Designing a minibinder for a cupin domain

This site poses a problem of mixed chemistry. Loops rich in proline and glycine lie beside strands bearing tryptophan and leucine, with charged side chains scattered among them. A binder has to cover nonpolar surface while leaving polar groups access to water or a partner.

The target is a cupin type-2 domain-containing protein from the Terrabacteria group: MPIEVRRFGVGFRRPEGPPGTHGLTGQVIHSDGRGVVSELAFSRGGAIAPHDNPNTTWFCVIEGGGWVLVGDERRRVAAGEAVLWPAGVTHAAWTDHGEMRAIVVEFAGADDAGPPAILEGAGRRLGPGASARPVRGEGRLAERPVDPDRLDRTSGEPL

The starting binder has 64 residues: MRPKPPEGLEPDERAVLELLILFYEEGILSAESVRRSPAYQRLEAKYAAKGQPGVFAAYFEPPD

The two are predicted to dock like this:
């Protein structure tokens, strides 16, 4: 079985965001019915305004740093730190003088109890690579709805 | 300088409002971008339903 490889980073992110974002570029790396893995890059003064998401999300800072809001608290964050954005809790992220890059992992639904368990010695079935469609290079950040048995990406983080 | 917030603003609503004000005052978001954001629209809808339409608008008006 061939190794499936997805490229990300400089040259693969698109400068697009919904209302309430600024200075943000992003890319979906993988999306299926279980969740979304994406990269976000914040220029100086980049921002995602407060919003919520029905999907539990981890915001994993891999370069630079900035700020997050979760609920009514704000905190500075930097590379090597990951922030839980709980399902249904208002959150935001921004930079002031620096830049920030993060890998964003959204899990389908409000996962307060953890991921679906491996049932009695059964392994978790991984979807085929076909659930991970290549992103079009048309100069827009693509938000792709997954097919009916997968996560609806349009209800998630603004990408 | 800043208008007074409405009575009964919840702590999480206050945090949202204060951050939107920061984004506007630092030039991160225009007034139009704030008004289009889901957070602003949700605040506005809630307080309009309580008989206070437009109560947050003064925070995001450009100087004359």
């Amino acid at each position: 079985m061939p190794i499936e490889v997805r490229r990300f980073g400089v040259g693969f992110r698109r400068p697009e965001g919904p209302p309430g974002t600024h200075g943000l570029t992003g890319q979906v790396i993988h999306s299926d019915g279980r969740g979304v893995v994406s990269e976000l890059a914040f220029s100086r003064g980049g921002a995602i305004a407060p919003h919520d998401n029905p999907n539990t999300t981890w915001f994993c800072v891999i370069e630079g740093g900035g700020w997050v809001l979760v609920g009514d608290e704000r905190r500075r964050v930097a590379a090597g730190e990951a922030v839980l954005w709980p399902a249904g809790v208002t959150h935001a992220a921004w930079t002031d003088h620096g830049e920030m890059r993060a890998i964003v992992v959204e899990f389908a639904g409000a996962d307060d109890a953890g991921p679906p368990a491996i049932l009695e010695g059964a392994g978790r079935r991984l979807g085929p690579g076909a659930s991970a469609r290549p992103v079009r290079g048309e100069g827009r950040l693509a938000e792709r709805p997954v097919d009916p048995d997968r996560l609806d990406r349009t209800s998630g983080e603004p990408l | 300088m800043r208008p007074k917030p409405p009575e009964g603003l919840e702590p999480d609503e206050r945090a949202v409002l204060e951050l939107l004000i920061l984004f506007y005052e630092e030039g991160i978001l225009s007034a139009e971008s704030v008004r289009r954001s889901p957070a602003y629209q949700r605040l506005e809808a809630k307080y309009a339903a309580k008989g206070q339409p437009g109560v947050f608008a003064a925070y995001f008006e450009p100087p004359d």

Nothing here has been assayed, so all structures and effects on binding are a model's predictions. Each round edits the current lead, the best design so far.

Round 1. Binder Phe23, in helix 1, rests against target Ala47, Ala49 and Trp94, while binder Ala39, in helix 3, meets target Pro50. Is Phe23 to Trp with Ala39 to Leu an upgrade for binding? Prediction: No, it's a large downgrade, with no reliable bound arrangement. Both side chains grow, so crowding is plausible, but either edit could be responsible.

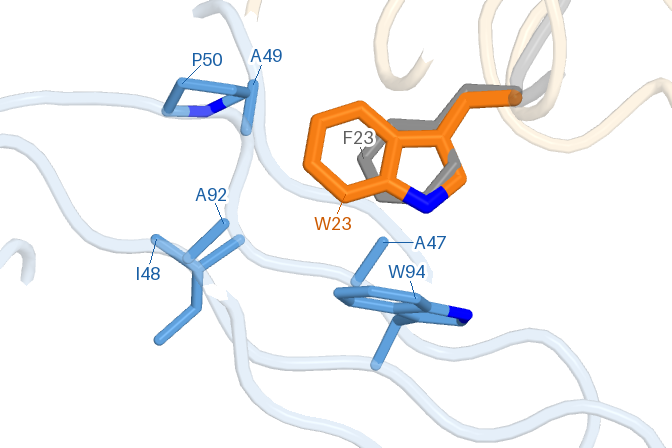
Phe23 to Trp, overlaid on the earlier pose near target Ala47, Ala49 and Trp94, with the old side chain gray, the new one orange and target residues blue. Here and below, any dashes link polar atoms that lie close in one sampled model; only those that persist from model to model count as bonds in the text.

Round 2. Binder Ala15, in helix 1, lies against target Asp72. How does Ala15 to Val stack up against the current lead on binding? Prediction: Far behind it, and the binder cannot be placed with confidence. A branched side chain may not fit so close to the target loop, and valine also favors helices less than alanine does.

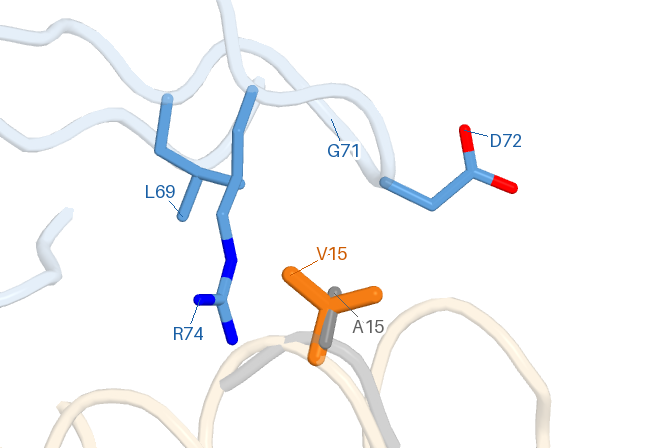
Ala15 to Val near target Leu69, Gly71, Asp72 and Arg74.

Round 3. Binder Glu18, in helix 1, just grazes target Arg74. Would the Glu18 to Arg variant bind better or worse than the current lead? Prediction: Far worse, with no dependable pose. Reversing the charge probably turns a loose attraction to Arg74 into repulsion.

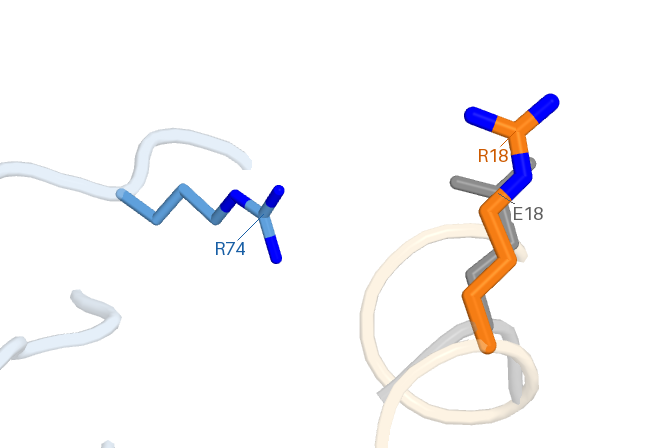
Glu18 to Arg near target Arg74.

Round 4. Binder Phe23 covers target Ala47, Ala49 and Trp94. Is Phe23 to His, on its own, an upgrade? Prediction: No, it's a steep downgrade, and the binding mode becomes uncertain. Histidine keeps a ring but is smaller and more polar, which likely suits this hydrophobic patch poorly.

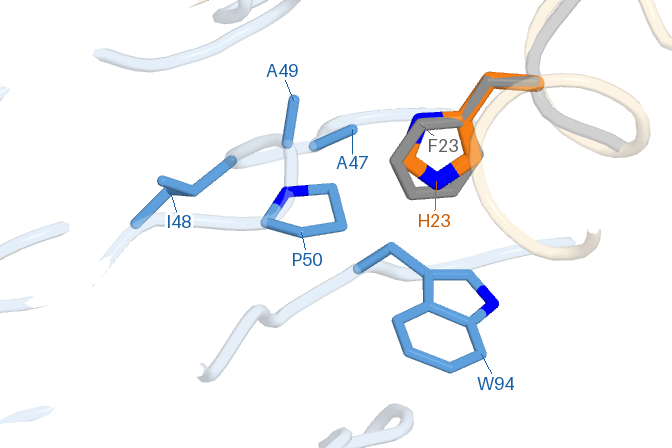
Phe23 to His, overlaid on the earlier pose near target Ala47, Ala49 and Trp94.

Round 5. Binder Leu22, in helix 1, makes only glancing contact with target Arg74 and Trp94. How does Leu22 to Glu compare on binding? Prediction: Ahead, and it becomes the current lead. Glu22 forms a salt bridge with Arg74, so the gain probably comes from trading an underused hydrophobic group for a complementary charge.

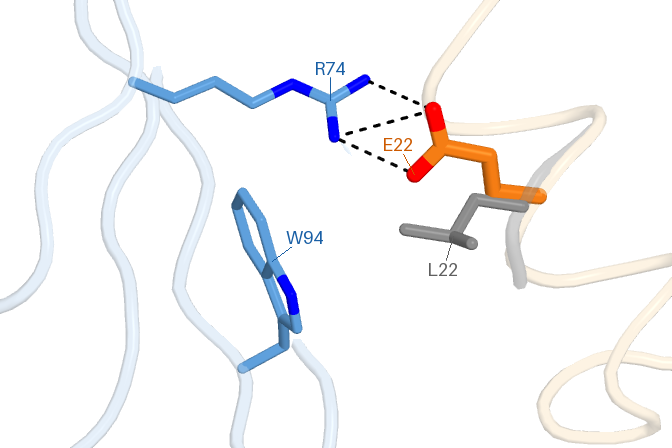
Leu22 to Glu near target Arg74 and Trp94.

Round 6. Binder Phe23 now contacts target Ala47 and Trp94, while the binder's loop residue Ile28 leans on target His22 and hydrogen-bonds to it through the backbone. Would Phe23 to Leu with Ile28 to Met bind better or worse? Prediction: Worse than the current lead. Leu23 retains only Trp94, and Met28 leaves His22 for target Gly45 and Trp94. New contacts elsewhere, including a backbone hydrogen bond from binder Ala39 to target Pro50, apparently fail to compensate. The cost could come from either edit.

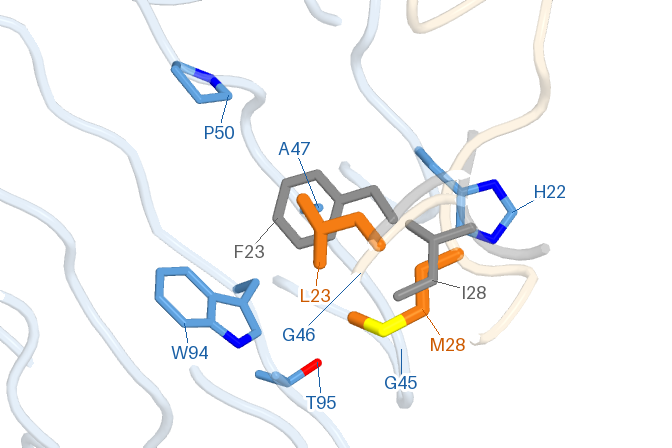
Phe23 to Leu and Ile28 to Met near target His22, Gly45, Ala47 and Trp94.

Round 7. In binder helix 3, Arg42 forms a salt bridge with target Asp52, and Tyr47 has no lasting contact with the target. Is Arg42 to Lys with Tyr47 to Trp an upgrade? Prediction: Yes, it's an upgrade, and both edits carry forward. Lys42 keeps the bridge, Trp47 makes no consistent contact either, and binder Ile28 loses its backbone hydrogen bond to target His22. These contacts do not explain the gain.

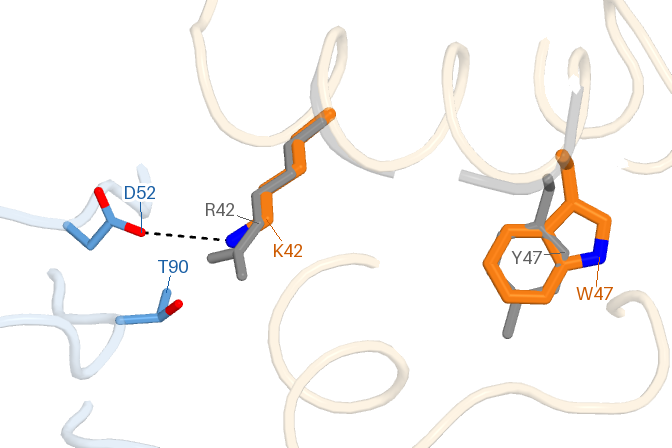
Arg42 to Lys and Tyr47 to Trp, with target Asp52 and Thr90.

Round 8. Binder Leu19, in helix 1, nestles among target Pro50, Leu69 and Trp94. How does Leu19 to Phe stack up on binding? Prediction: Far behind the current lead, without a trustworthy pose. Both residues are hydrophobic, so shape is the likely problem, with a rigid ring too bulky for the space.

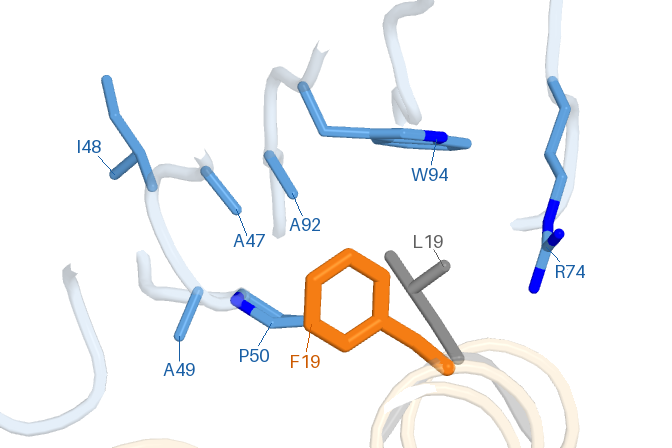
Leu19 to Phe near target Pro50, Arg74, Ala92 and Trp94.

Round 9. Binder Arg36, in helix 2, lies along target Pro19. Would Arg36 to Gln bind better or worse? Prediction: Neither; it is about the same, and Arg36 stays. Gln36 still meets Pro19, suggesting that this contact needs no positive charge. Elsewhere, binder Ile28 regains its hydrogen bond to target His22, and binder Asp12 loses touch with target Gly71.

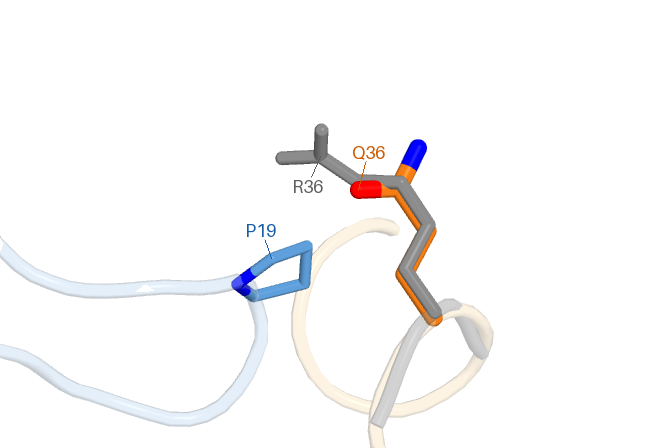
Arg36 to Gln beside target Pro19.

Round 10. Binder Val16, in helix 1, sits against target Pro50. Is Val16 to Gln an upgrade? Prediction: No, it's a large downgrade. Gln16 hydrogen-bonds to target Thr90, but the pose shifts, and binder Pro11, Asp12 and Ala15 lose their hold on the target's Gly71–Asp72 loop. Despite new contacts, including a salt bridge from binder Glu26 to target Arg74, the longer polar side chain seems to unseat the helix.

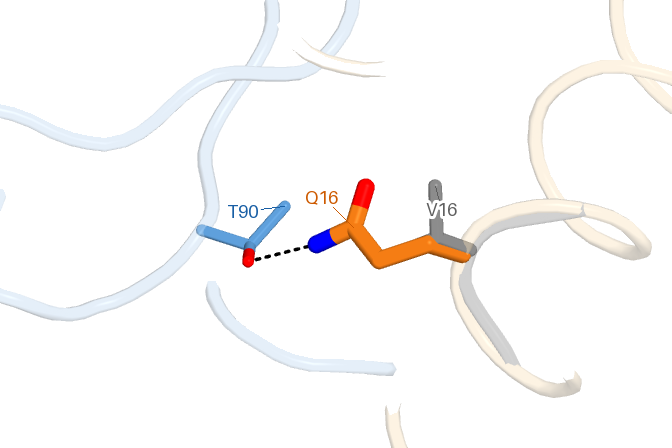
Val16 to Gln near target Thr90, with the old binder overlaid on the new pose.

Round 11. Binder Ile28 rests on target His22. How does Ile28 to Arg measure up on binding? Prediction: Ahead, making it the current lead. Arg28 contacts target His22 and Gly45 and restores the backbone hydrogen bond to His22. It also hydrogen-bonds to the backbone of target Gly45 and Thr95 and forms a salt bridge with target Asp96. Arginine's reach, charge and hydrogen-bond donors probably all suit this polar corner.

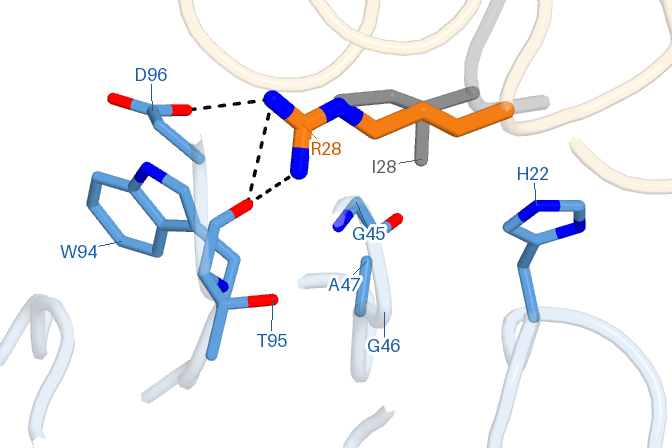
Ile28 to Arg near target His22, Gly45, Thr95 and Asp96.

Round 12. Binder Arg28 links target His22, Gly45, Thr95 and Asp96. Would Arg28 to Asn bind better or worse? Prediction: Far worse than the current lead. Asn28 only brushes His22 and Gly45, and the hydrogen bonds and salt bridge disappear. Polarity without length or charge appears insufficient.

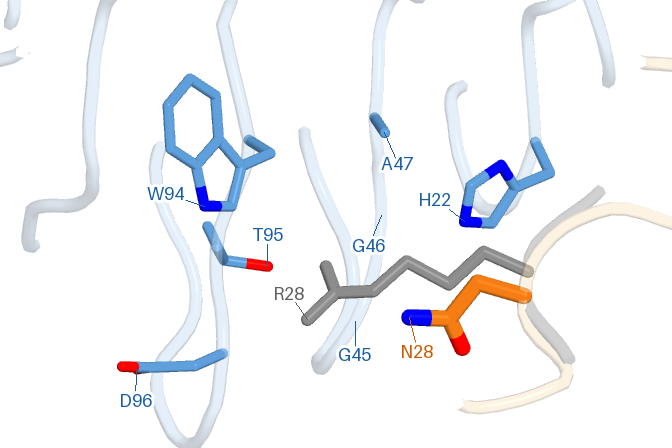
Arg28 to Asn near target His22, Gly45, Thr95 and Asp96.

Round 13. Binder Glu22 pairs with target Arg74, and binder Ala39 touches target Pro50. Is Glu22 to Tyr with Ala39 to Met an upgrade? Prediction: No, it's a major downgrade. Tyr22 gives up the salt bridge and hydrogen-bonds to target Asp96, while Met39 spreads across target Pro50, His51, Asp52 and Thr90. Binder Arg28 loses its links to target His22 and its hydrogen bond to Gly45. The lost polar interactions likely outweigh the added contact, though neither edit can be singled out.

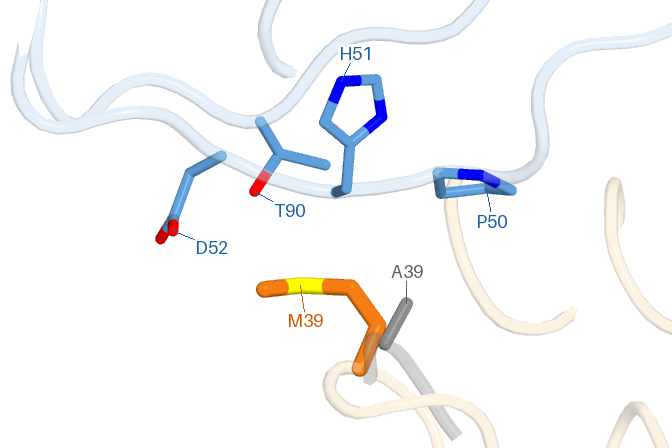
Ala39 to Met near target Pro50, His51, Asp52 and Thr90.

Round 14. Binder Ile21, in helix 1, has no persistent target contact, and the binder's loop residue Ser37 skims target Gly20. How does Ile21 to Val with Ser37 to Val stack up on binding? Prediction: Ahead of the current lead, so both edits are kept. Val21 remains out of steady contact, while Val37 settles against target Ala49 and Pro50. Binder Phe23 and Arg28 gain interactions with target His22, although binder Leu19 loses target Pro50 and Leu69. Val37's nonpolar contact is a plausible source of the gain, but it is not tested alone.

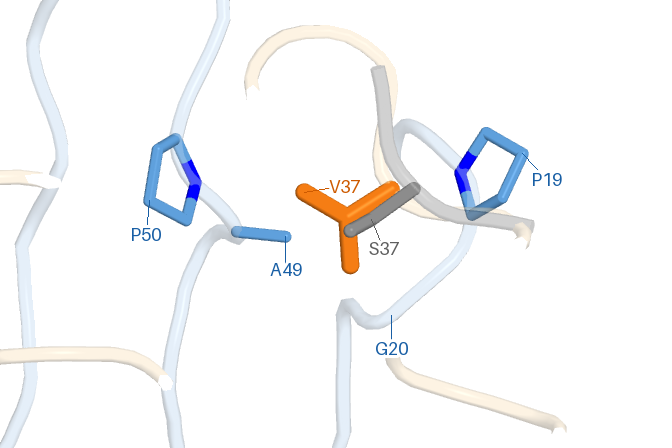
Ser37 to Val near target Gly20, Ala49 and Pro50.

Round 15. Binder Phe23 meets target His22, Ala47 and Trp94, and binder Arg36 meets target Pro19. Would Phe23 to Arg with Arg36 to Phe bind better or worse? Prediction: Far worse, and no convincing pose emerges. Putting a charge on the hydrophobic patch is a likely cause, consistent with round 4, although Phe36 may contribute.

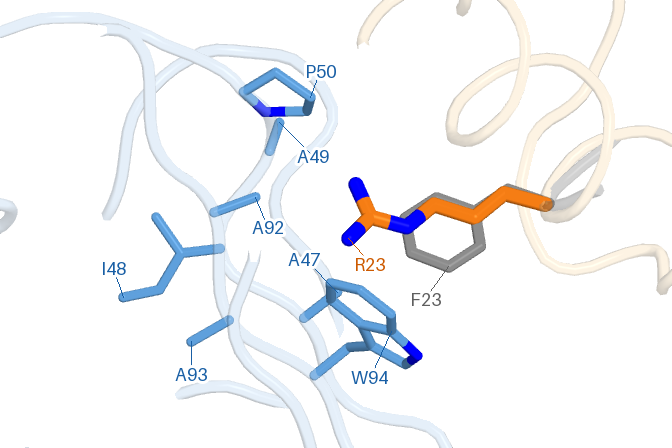
Phe23 to Arg, overlaid on the earlier pose near target Ala47, Ala49 and Trp94.

Round 16. In the binder's loops, Leu29 contacts target Gly20 and His22, and Val37 contacts target Ala49 and Pro50. Is Leu29 to Ile with Val37 to Met an upgrade? Prediction: No, it's a downgrade. Ile29 hardly reaches its partners, while Met37 keeps its own and adds Gly20. Binder Phe23's contact with His22 and a hydrogen bond from binder Arg28 to His22 also go. A looser fit around that target loop may explain the loss, with either edit at fault.

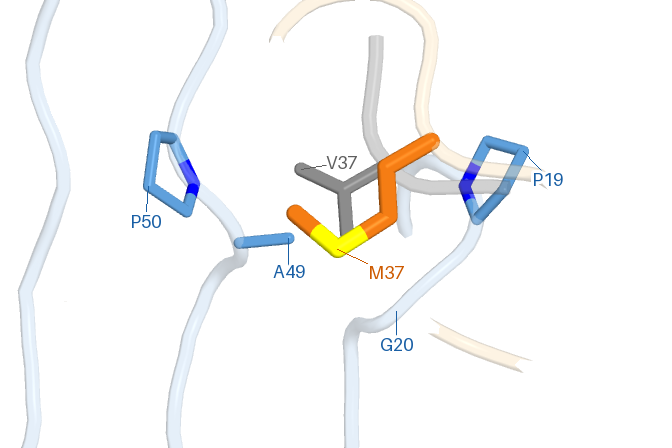
Val37 to Met near target Gly20, Ala49 and Pro50.

The best design overall is the lead from round 14: MRPKPPEGLEPDERAVLELLVEFYEEGRLSAESVRRVPAYQKLEAKWAAKGQPGVFAAYFEPPD

It carries Ile21 to Val, Leu22 to Glu, Ile28 to Arg, Ser37 to Val, Arg42 to Lys and Tyr47 to Trp. It is predicted to bind far better than the starting design, with a confidently modelled interface.

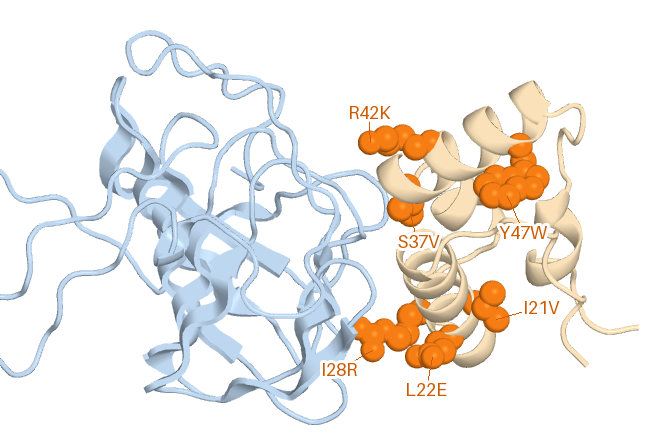
The final complex, with the target pale blue, the binder pale orange and side chains that differ from the start as orange spheres.

What does this target want from a binder? The predictions favor a closely fitted nonpolar face on helix 1: small Ala15 against target Asp72, compact Val16 against target Pro50, and Leu19 and Phe23 against target Trp94. Binder Leu29 and Val37 extend that coverage over the target's loops, and Ala39 makes a backbone hydrogen bond to Pro50, though edits at these positions are only tested in pairs.

Around this face, the predictions favor complementary charges: binder Glu22 for target Arg74, a long Arg28 for target Asp96 and the nearby backbone, and Lys42 for target Asp52. Binder position 36 accepts either arginine or glutamine. The predictions argue against extra bulk at binder positions 15 and 19, polar replacements at 16 and 23, a positive charge at 18 and a short neutral side chain at 28.